A tyrosine on one strand of our target lies at the heart of today's site, with a lysine and an aspartate close by. The target is the sporulation protein YabP from Eubacteriales, and the binder is a nanobody, numbered sequentially along its chain. Every structure and outcome you will hear about is computed, and none is measured.

Here is the target: MGFLEKLIRKKAPNGATAKRSRAMELHGQAIKYVTERVDENDNVVGRGGSISVRNGELLLFSSDKILLRADIASLDASYLLSGDGVVLTAPNLEEEGKERRYVAYFVYYRK

And here is the starting binder: QVQLVESGGGLVQPGRSLRLSCAASGYSGTFVLMAWYRQAPGKQRELVASIFPDGDANYADSVKGRFTISRDNGKNTVYLQMNSLKPEDTAVYYCNVDGRDYWGQGTQVTVSS

Here is the predicted structure of the unmutated complex.
């Protein structure tokens, strides 16, 4: 039995138009928690906040700061299978392009 | 490493109740999202309910008002109270933590006359 740190998620879009459309779906989404996987643990790195999209970038705001600023063209955004959140993988422009993978959990499950 | 053990399933008549439990071990912290999924023969695994550490919970439309998810953060245990069971609830039920693609054996629930 192997423990895999994979996440159950829907397929992420990989074309420019599809990536922009996915990002716009997330625009305005309120966030309950943000986690980052370190080794085999998911650590809470943000509470509250929201996702916004502007100027071809997605911003994940949480805990009174921009946790992720990502060029949408370089962003992998895949919903959790549950629909309770989204996995965001991108070079973080706030950190000179350091690759980041966050799970952003939504305040409410769909409108 | 995290291990998930589901229990509480069984064969029951329609209209009866069951309570499922899932103990997650091998992790000293608190999981953010705990959930129950189910899978009937020939179908895809589907979300039944999910719950955050503060008790904020979400349910599939097909189980709203009949099922209640709860958790004990100190024991890393998640529960599913299933009332007014119907034949369409027949499935293997699996718990899940933090959306990980990692599953236990599940527990069989069969609702049949």
């Amino acid at each position: 039995m192997g423990f895999l740190e994979k996440l159950i998620r829907k397929k992420a879009p990989n074309g420019a138009t599809a990536k922009r459309s996915r990002a716009m779906e997330l625009h305005g989404q309120a966030i309950k928690y943000v986690t980052e996987r370190v080794d085999e643990n998911d650590n809470v790195v943000g509470r509250g906040g929201s996702i916004s999209v502007r100027n071809g970038e997605l911003l994940l705001f949480s805990s009174d700061k921009i946790l992720l600023r990502a060029d949408i063209a370089s962003l992998d955004a895949s919903y959790l299978l549950s629909g309770d959140g989204v996995v965001l993988t991108a070079p973080n422009l706030e950190e000179e392009g350091k690759e980041r993978r966050y799970v952003a959990y939504f305040v409410y499950y769909r409108k | 490493q995290v291990q998930l053990v589901e229990s509480g399933g069984g064969l029951v008549q329609p209209g009866r109740s069951l309570r499922l439990s899932c103990a997650a071990s091998g992790y000293s912290g608190t999981f953010v999202l705990m959930a129950w999924y189910r899978q009937a023969p020939g179908k895809q695994r589907e979300l039944v309910a999910s719950i955050f550490p503060d008790g904020d919970a979400n349910y599939a439309d097909s189980v709203k008002g009949r099922f209640t998810i709860s958790r004990d953060n100190g024991k890393n245990t998640v529960y599913l109270q299933m009332n007014s069971l119907k034949p369409e609830d027949t499935a293997v039920y699996y718990c899940n933590v933090d959306g990980r693609d990692y599953w236990g054996q599940g527990t069989q629930v069969t609702v049949s006359s």

That tyrosine is Y105, and the binder's V32, L33 and F52 rest against it. The residues we substitute are always the binder's, and the residues they touch are the target's.

We begin with L33→Y and D98→S. L33, in CDR1, lies against D84 and Y105, while D98, in CDR3, sits near the like charge of D42. The pair renders the binder far less potent in the prediction. No reliable pose emerges. Tyrosine may crowd the leucine's spot, but we cannot separate the two substitutions.

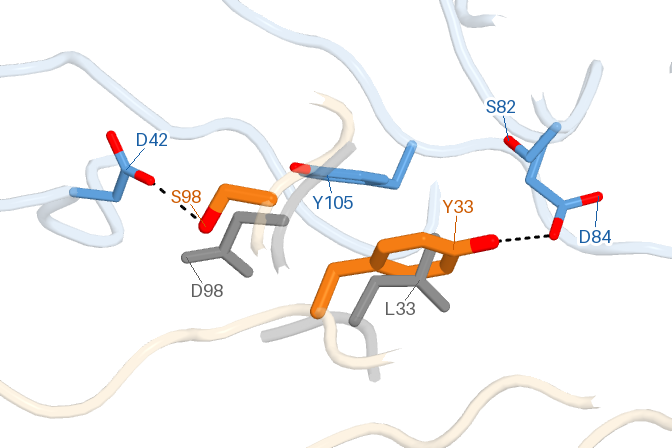
L33→Y and D98→S near target D42, D84 and Y105, with old side chains gray, new ones orange and target residues blue. The close-ups each come from a single predicted structure, whose polar contacts are dashed; the text follows the consensus of the predictions, so the two can differ.

Next comes G99→F, at a CDR3 glycine that only grazes I8. This variant shows a large predicted loss in affinity. It has no dependable placement, perhaps because the loop cannot accommodate a ring here.

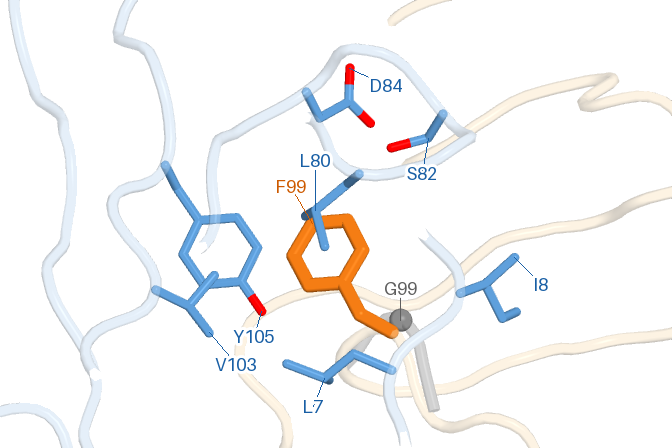
G99→F overlaid on the earlier pose, near target I8, L80 and Y105.

Now take V32→W with N58→F. V32 nestles against target Y33 and Y105, and N58, in CDR2, brushes D84. Together they are a heavy loss for modelled binding. The pose becomes uncertain, and either added ring could be responsible.

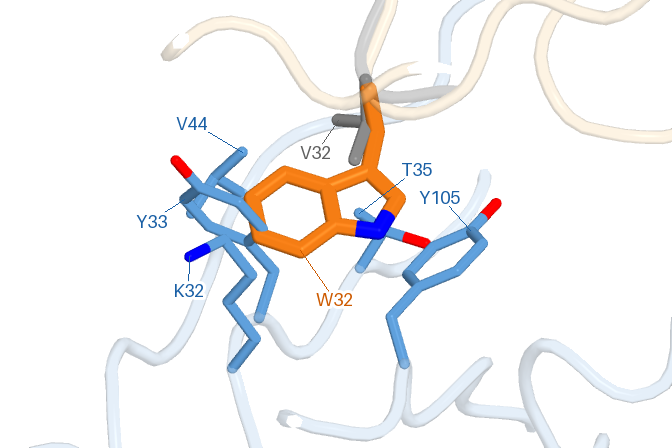
V32→W overlaid on the earlier pose, near target Y33 and Y105.

G99→W returns to the glycine beside I8. Against the running best, still our starting design, the predicted advantage goes to the running best by a wide margin. Again no pose is convincing, which suggests that large aromatics fit poorly here.

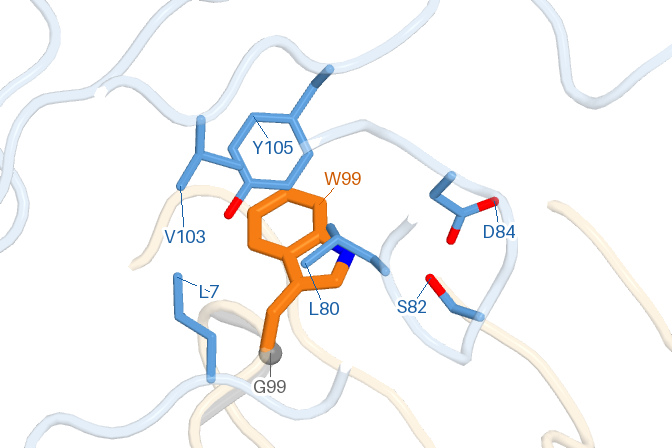
G99→W overlaid on the earlier pose, near target L7, L80 and Y105.

The following step combines D54→H and N58→Y. D54 forms a salt bridge with K32, and N58 lightly touches D84. Should the binder carry both, its affinity is expected to fall steeply. The complex is too uncertain to read, though giving up the acid beside K32 is a plausible cost.

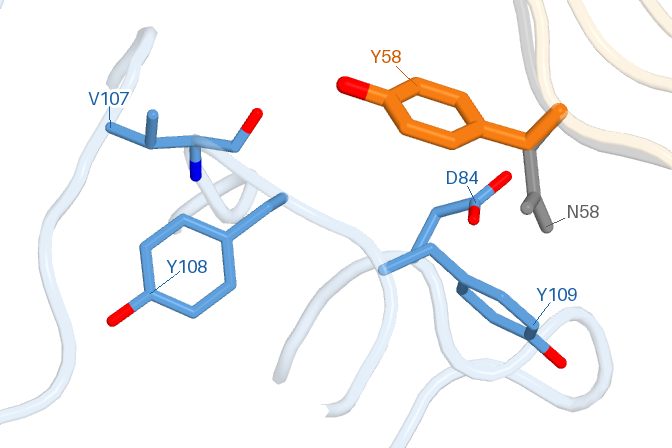
N58→Y overlaid on the earlier pose, near target D84 and Y108.

Consider F52→W with N58→F. F52 lies across K32, Y33 and Y105, while N58 sits at the edge of D84. Here, predicted binding suffers badly. No trustworthy pose remains. Tryptophan may be too large for that surface, although the second substitution clouds the reading.

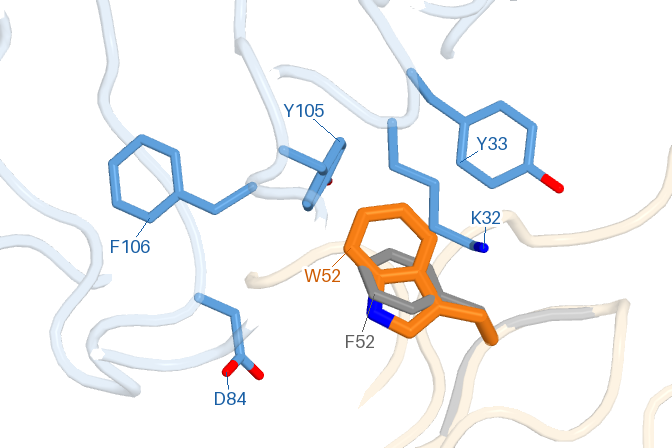
F52→W overlaid on the earlier pose, near target K32, Y33 and Y105.

We turn to G99→D, again replacing the glycine that skims I8. It renders the binder more potent in the model, and becomes the running best. The pose shifts, and D99 settles against L80 and hydrogen-bonds to the backbone of L81. N58 also gains a hydrogen bond to D84. A short polar side chain can probably engage this loop's backbone in a way neither ring could.

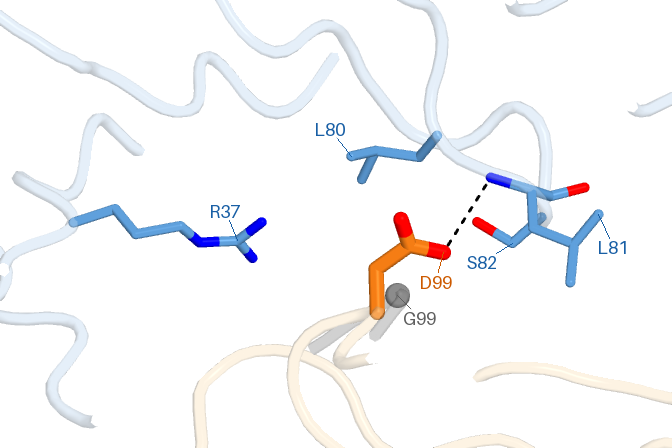
G99→D beside target L80, L81 and S82.

On that background come P53→T and D54→W. The proline leans on target Y33, and the aspartate pairs with K32. The variant shows a large computed loss in affinity. It finds no reliable pose, possibly because CDR2 gives up both a shape-setting proline and a salt bridge.

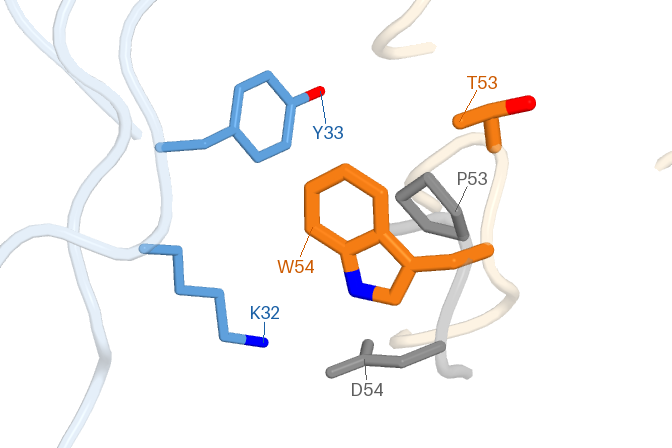
P53→T and D54→W beside target K32 and Y33.

Now we have N58→R with D101→Y. N58 is hydrogen-bonded to D84, and D101 has no lasting contact. The pair is a predicted gain for binding, and we carry both forward. R58 forms a salt bridge with D84, hydrogen-bonds to the backbone of S82 and lies against Y108. Y101 meets L4 and I8. Meanwhile D99 trades its bond to L81 for a salt bridge with R9 and a backbone hydrogen bond to R37. Arginine seems well suited to an acid with a ring nearby, but either substitution could supply the gain.

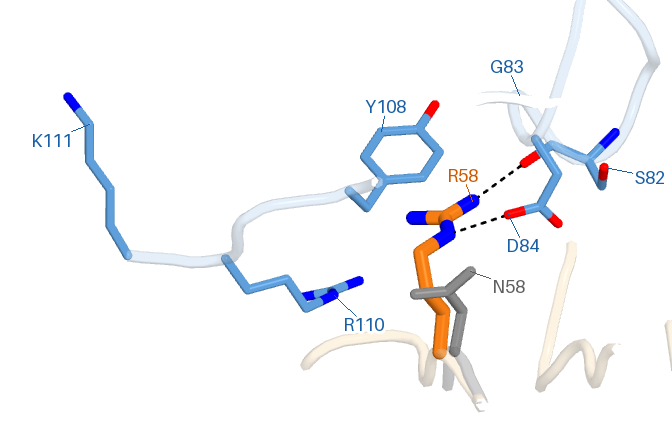
N58→R beside target S82, D84 and Y108.

Next are S50→G and D56→S. S50 hydrogen-bonds to D84, and D56 is another salt-bridge partner for K32. Between this variant and the running best, the prediction strongly favors the running best. The pose is no longer credible, perhaps because polar anchors to both target residues go at once.

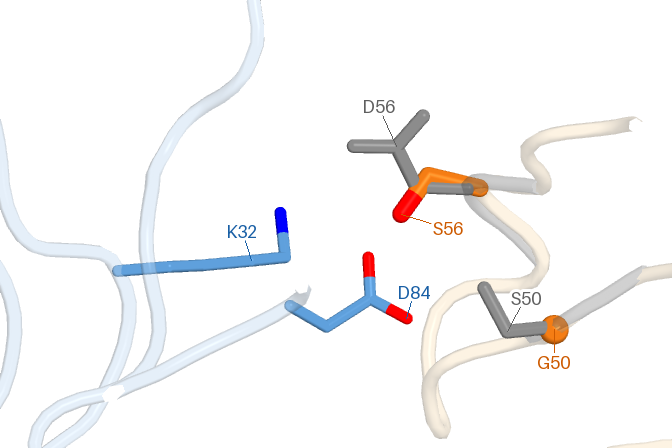
S50→G and D56→S overlaid on the earlier pose, near target K32 and D84.

Over in CDR1, we try Y27→R and S28→T. Y27 rests on N41 and hydrogen-bonds to the backbone of D42, while S28 grazes N41. Should the binder carry these, its affinity is expected to rise, so this becomes the running best. Yet R27 hardly reaches D42, and T28 makes no steady contact. The pose shifts: D99 regains its bond to L81, and the backbone bond to R37 passes from D99 to D98. R100 lets go of the backbone of E40, and Y101 leaves I8. The benefit may be indirect, since the new residues' own contacts do not explain it.

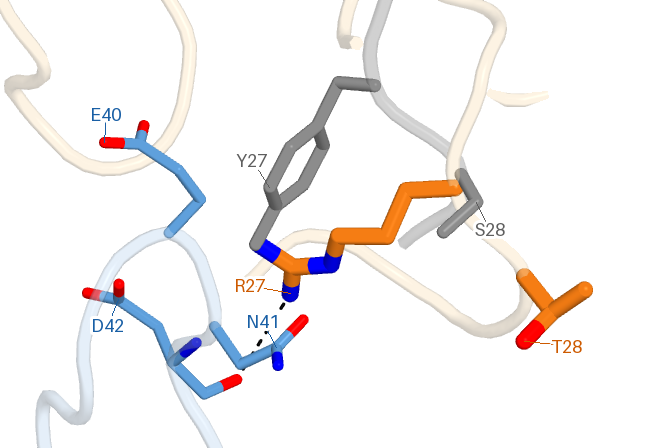
Y27→R and S28→T near target E40, N41 and D42.

R100→E reverses a charge in CDR3. The arginine forms a salt bridge with D42, hydrogen-bonds to the backbone of D39, and lies against E40 and the like-charged R37. With this substitution, modelled binding suffers. E100 does pair with R37, but the arginine's other contacts vanish, the pose moves, and D98 loses its backbone bond to R37. The acidic patch apparently matters more than the one basic neighbor.

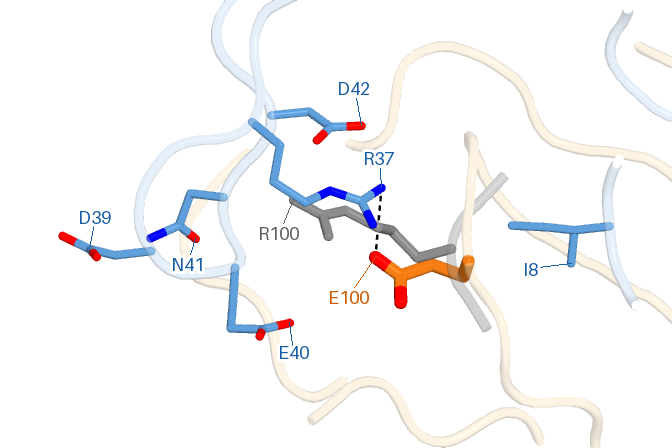
R100→E among target R37, D39, E40 and D42.

Then come R27→Q and D99→G. R27 just brushes D42, while D99 sits against L80 and L81 and bonds to the backbone of L81 and S82. The pair renders the binder less potent in the prediction. Q27 picks up tyrosine's old contacts with N41 and D42, but G99 only skims L80. Losing the hold on that loop is the likelier cause, given what G99→D did alone.

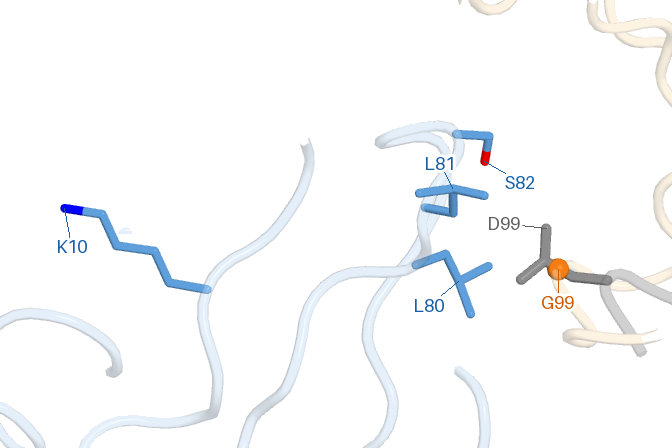
D99→G beside target L80, L81 and S82.

D98→E is now paired with D99→G. D98 bonds through its backbone to R37 and presses against the like-charged D42, and D99 holds the loop from L80 to S82. This variant shows a large predicted loss in affinity. In a shifted pose, E98 stays beside D42 without the bond to R37, and G99 merely grazes L7 and I8. CDR3 seems to lose two supports while keeping its charge conflict.

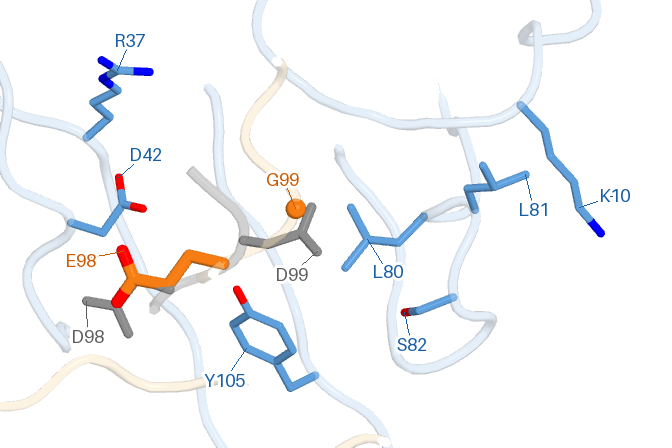
D98→E and D99→G near target R37, D42, L80 and L81.

F52→Y adds just a hydroxyl to the ring lying on K32, Y33 and Y105. It is a loss for computed binding. Y52 keeps those partners, reaches Y108 and hydrogen-bonds to the backbone of D84 and F106. But the pose shifts, D98 loses its hold on R37 and D42, and R27 approaches the like charge of R37. Local gains may be paid for across the interface.

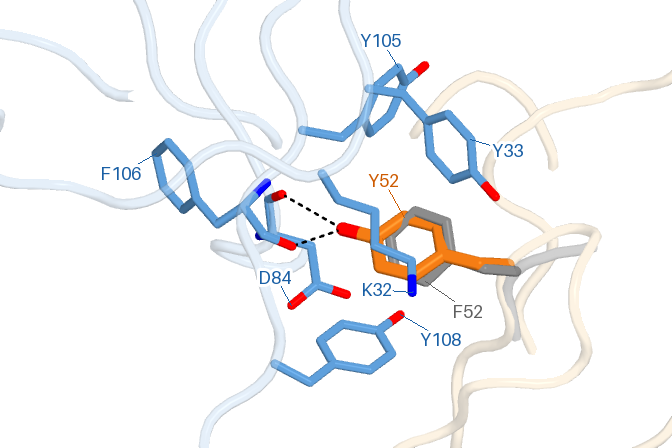
F52→Y among target K32, Y33, D84, Y105 and F106.

Take R58→P with D99→S. R58 pairs with D84 and rests on Y108, while D99 grips the loop around L81. The predicted advantage lies heavily with the running best. No dependable pose survives. Proline cannot make the salt bridge and may distort the backbone, and serine may be a poor stand-in for aspartate, but their shares are unknown.

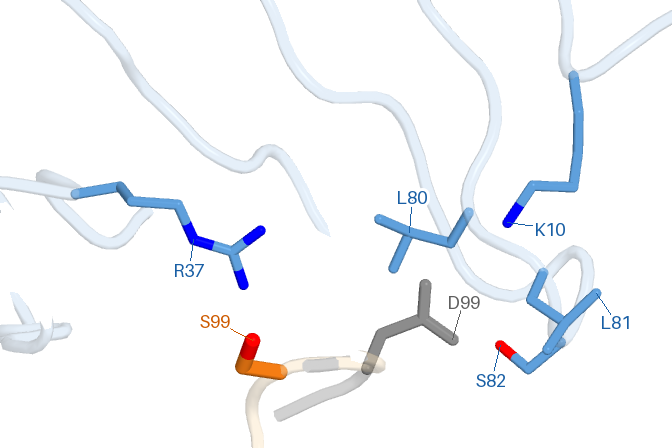
D99→S overlaid on the earlier pose, near target L80, L81 and S82.

The best design overall therefore carries Y27→R, S28→T, N58→R, G99→D and D101→Y. It is predicted to bind far better than the start, with a confidently modelled interface.

Here is its sequence: QVQLVESGGGLVQPGRSLRLSCAASGRTGTFVLMAWYRQAPGKQRELVASIFPDGDARYADSVKGRFTISRDNGKNTVYLQMNSLKPEDTAVYYCNVDDRYYWGQGTQVTVSS

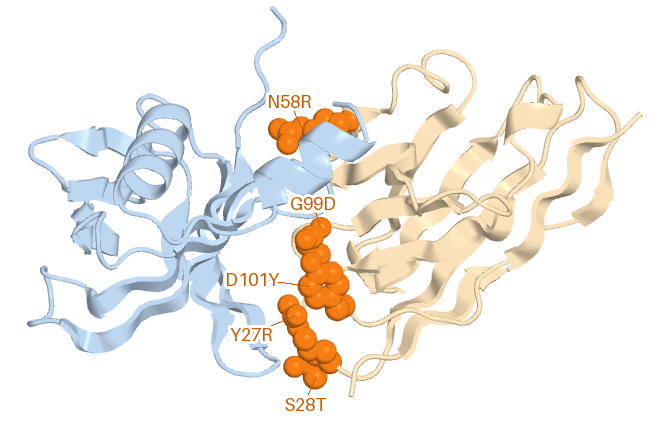
The final complex, target pale blue and binder pale orange, with side chains that differ from the start as orange spheres.

So what does this target want? The predictions favor a compact hydrophobic cluster of binder V32, L33, F52 and P53 over target Y33 and Y105, with phenylalanine preferred to tyrosine at 52. Around it they favor complementary polar groups: D54 and D56 for target K32, S50 and R58 for target D84, and R100 for the acidic patch around target D42. Much of that support comes from paired substitutions. The clearest single lesson is aspartate at binder position 99, against target L80 and L81 and the loop's backbone.

The predictions discourage large rings at 99, an acid at 100, and pairs of substitutions that enlarge the central cluster or strip away its polar anchors. And as F52→Y suggests, extra contacts at one position need not make a better interface.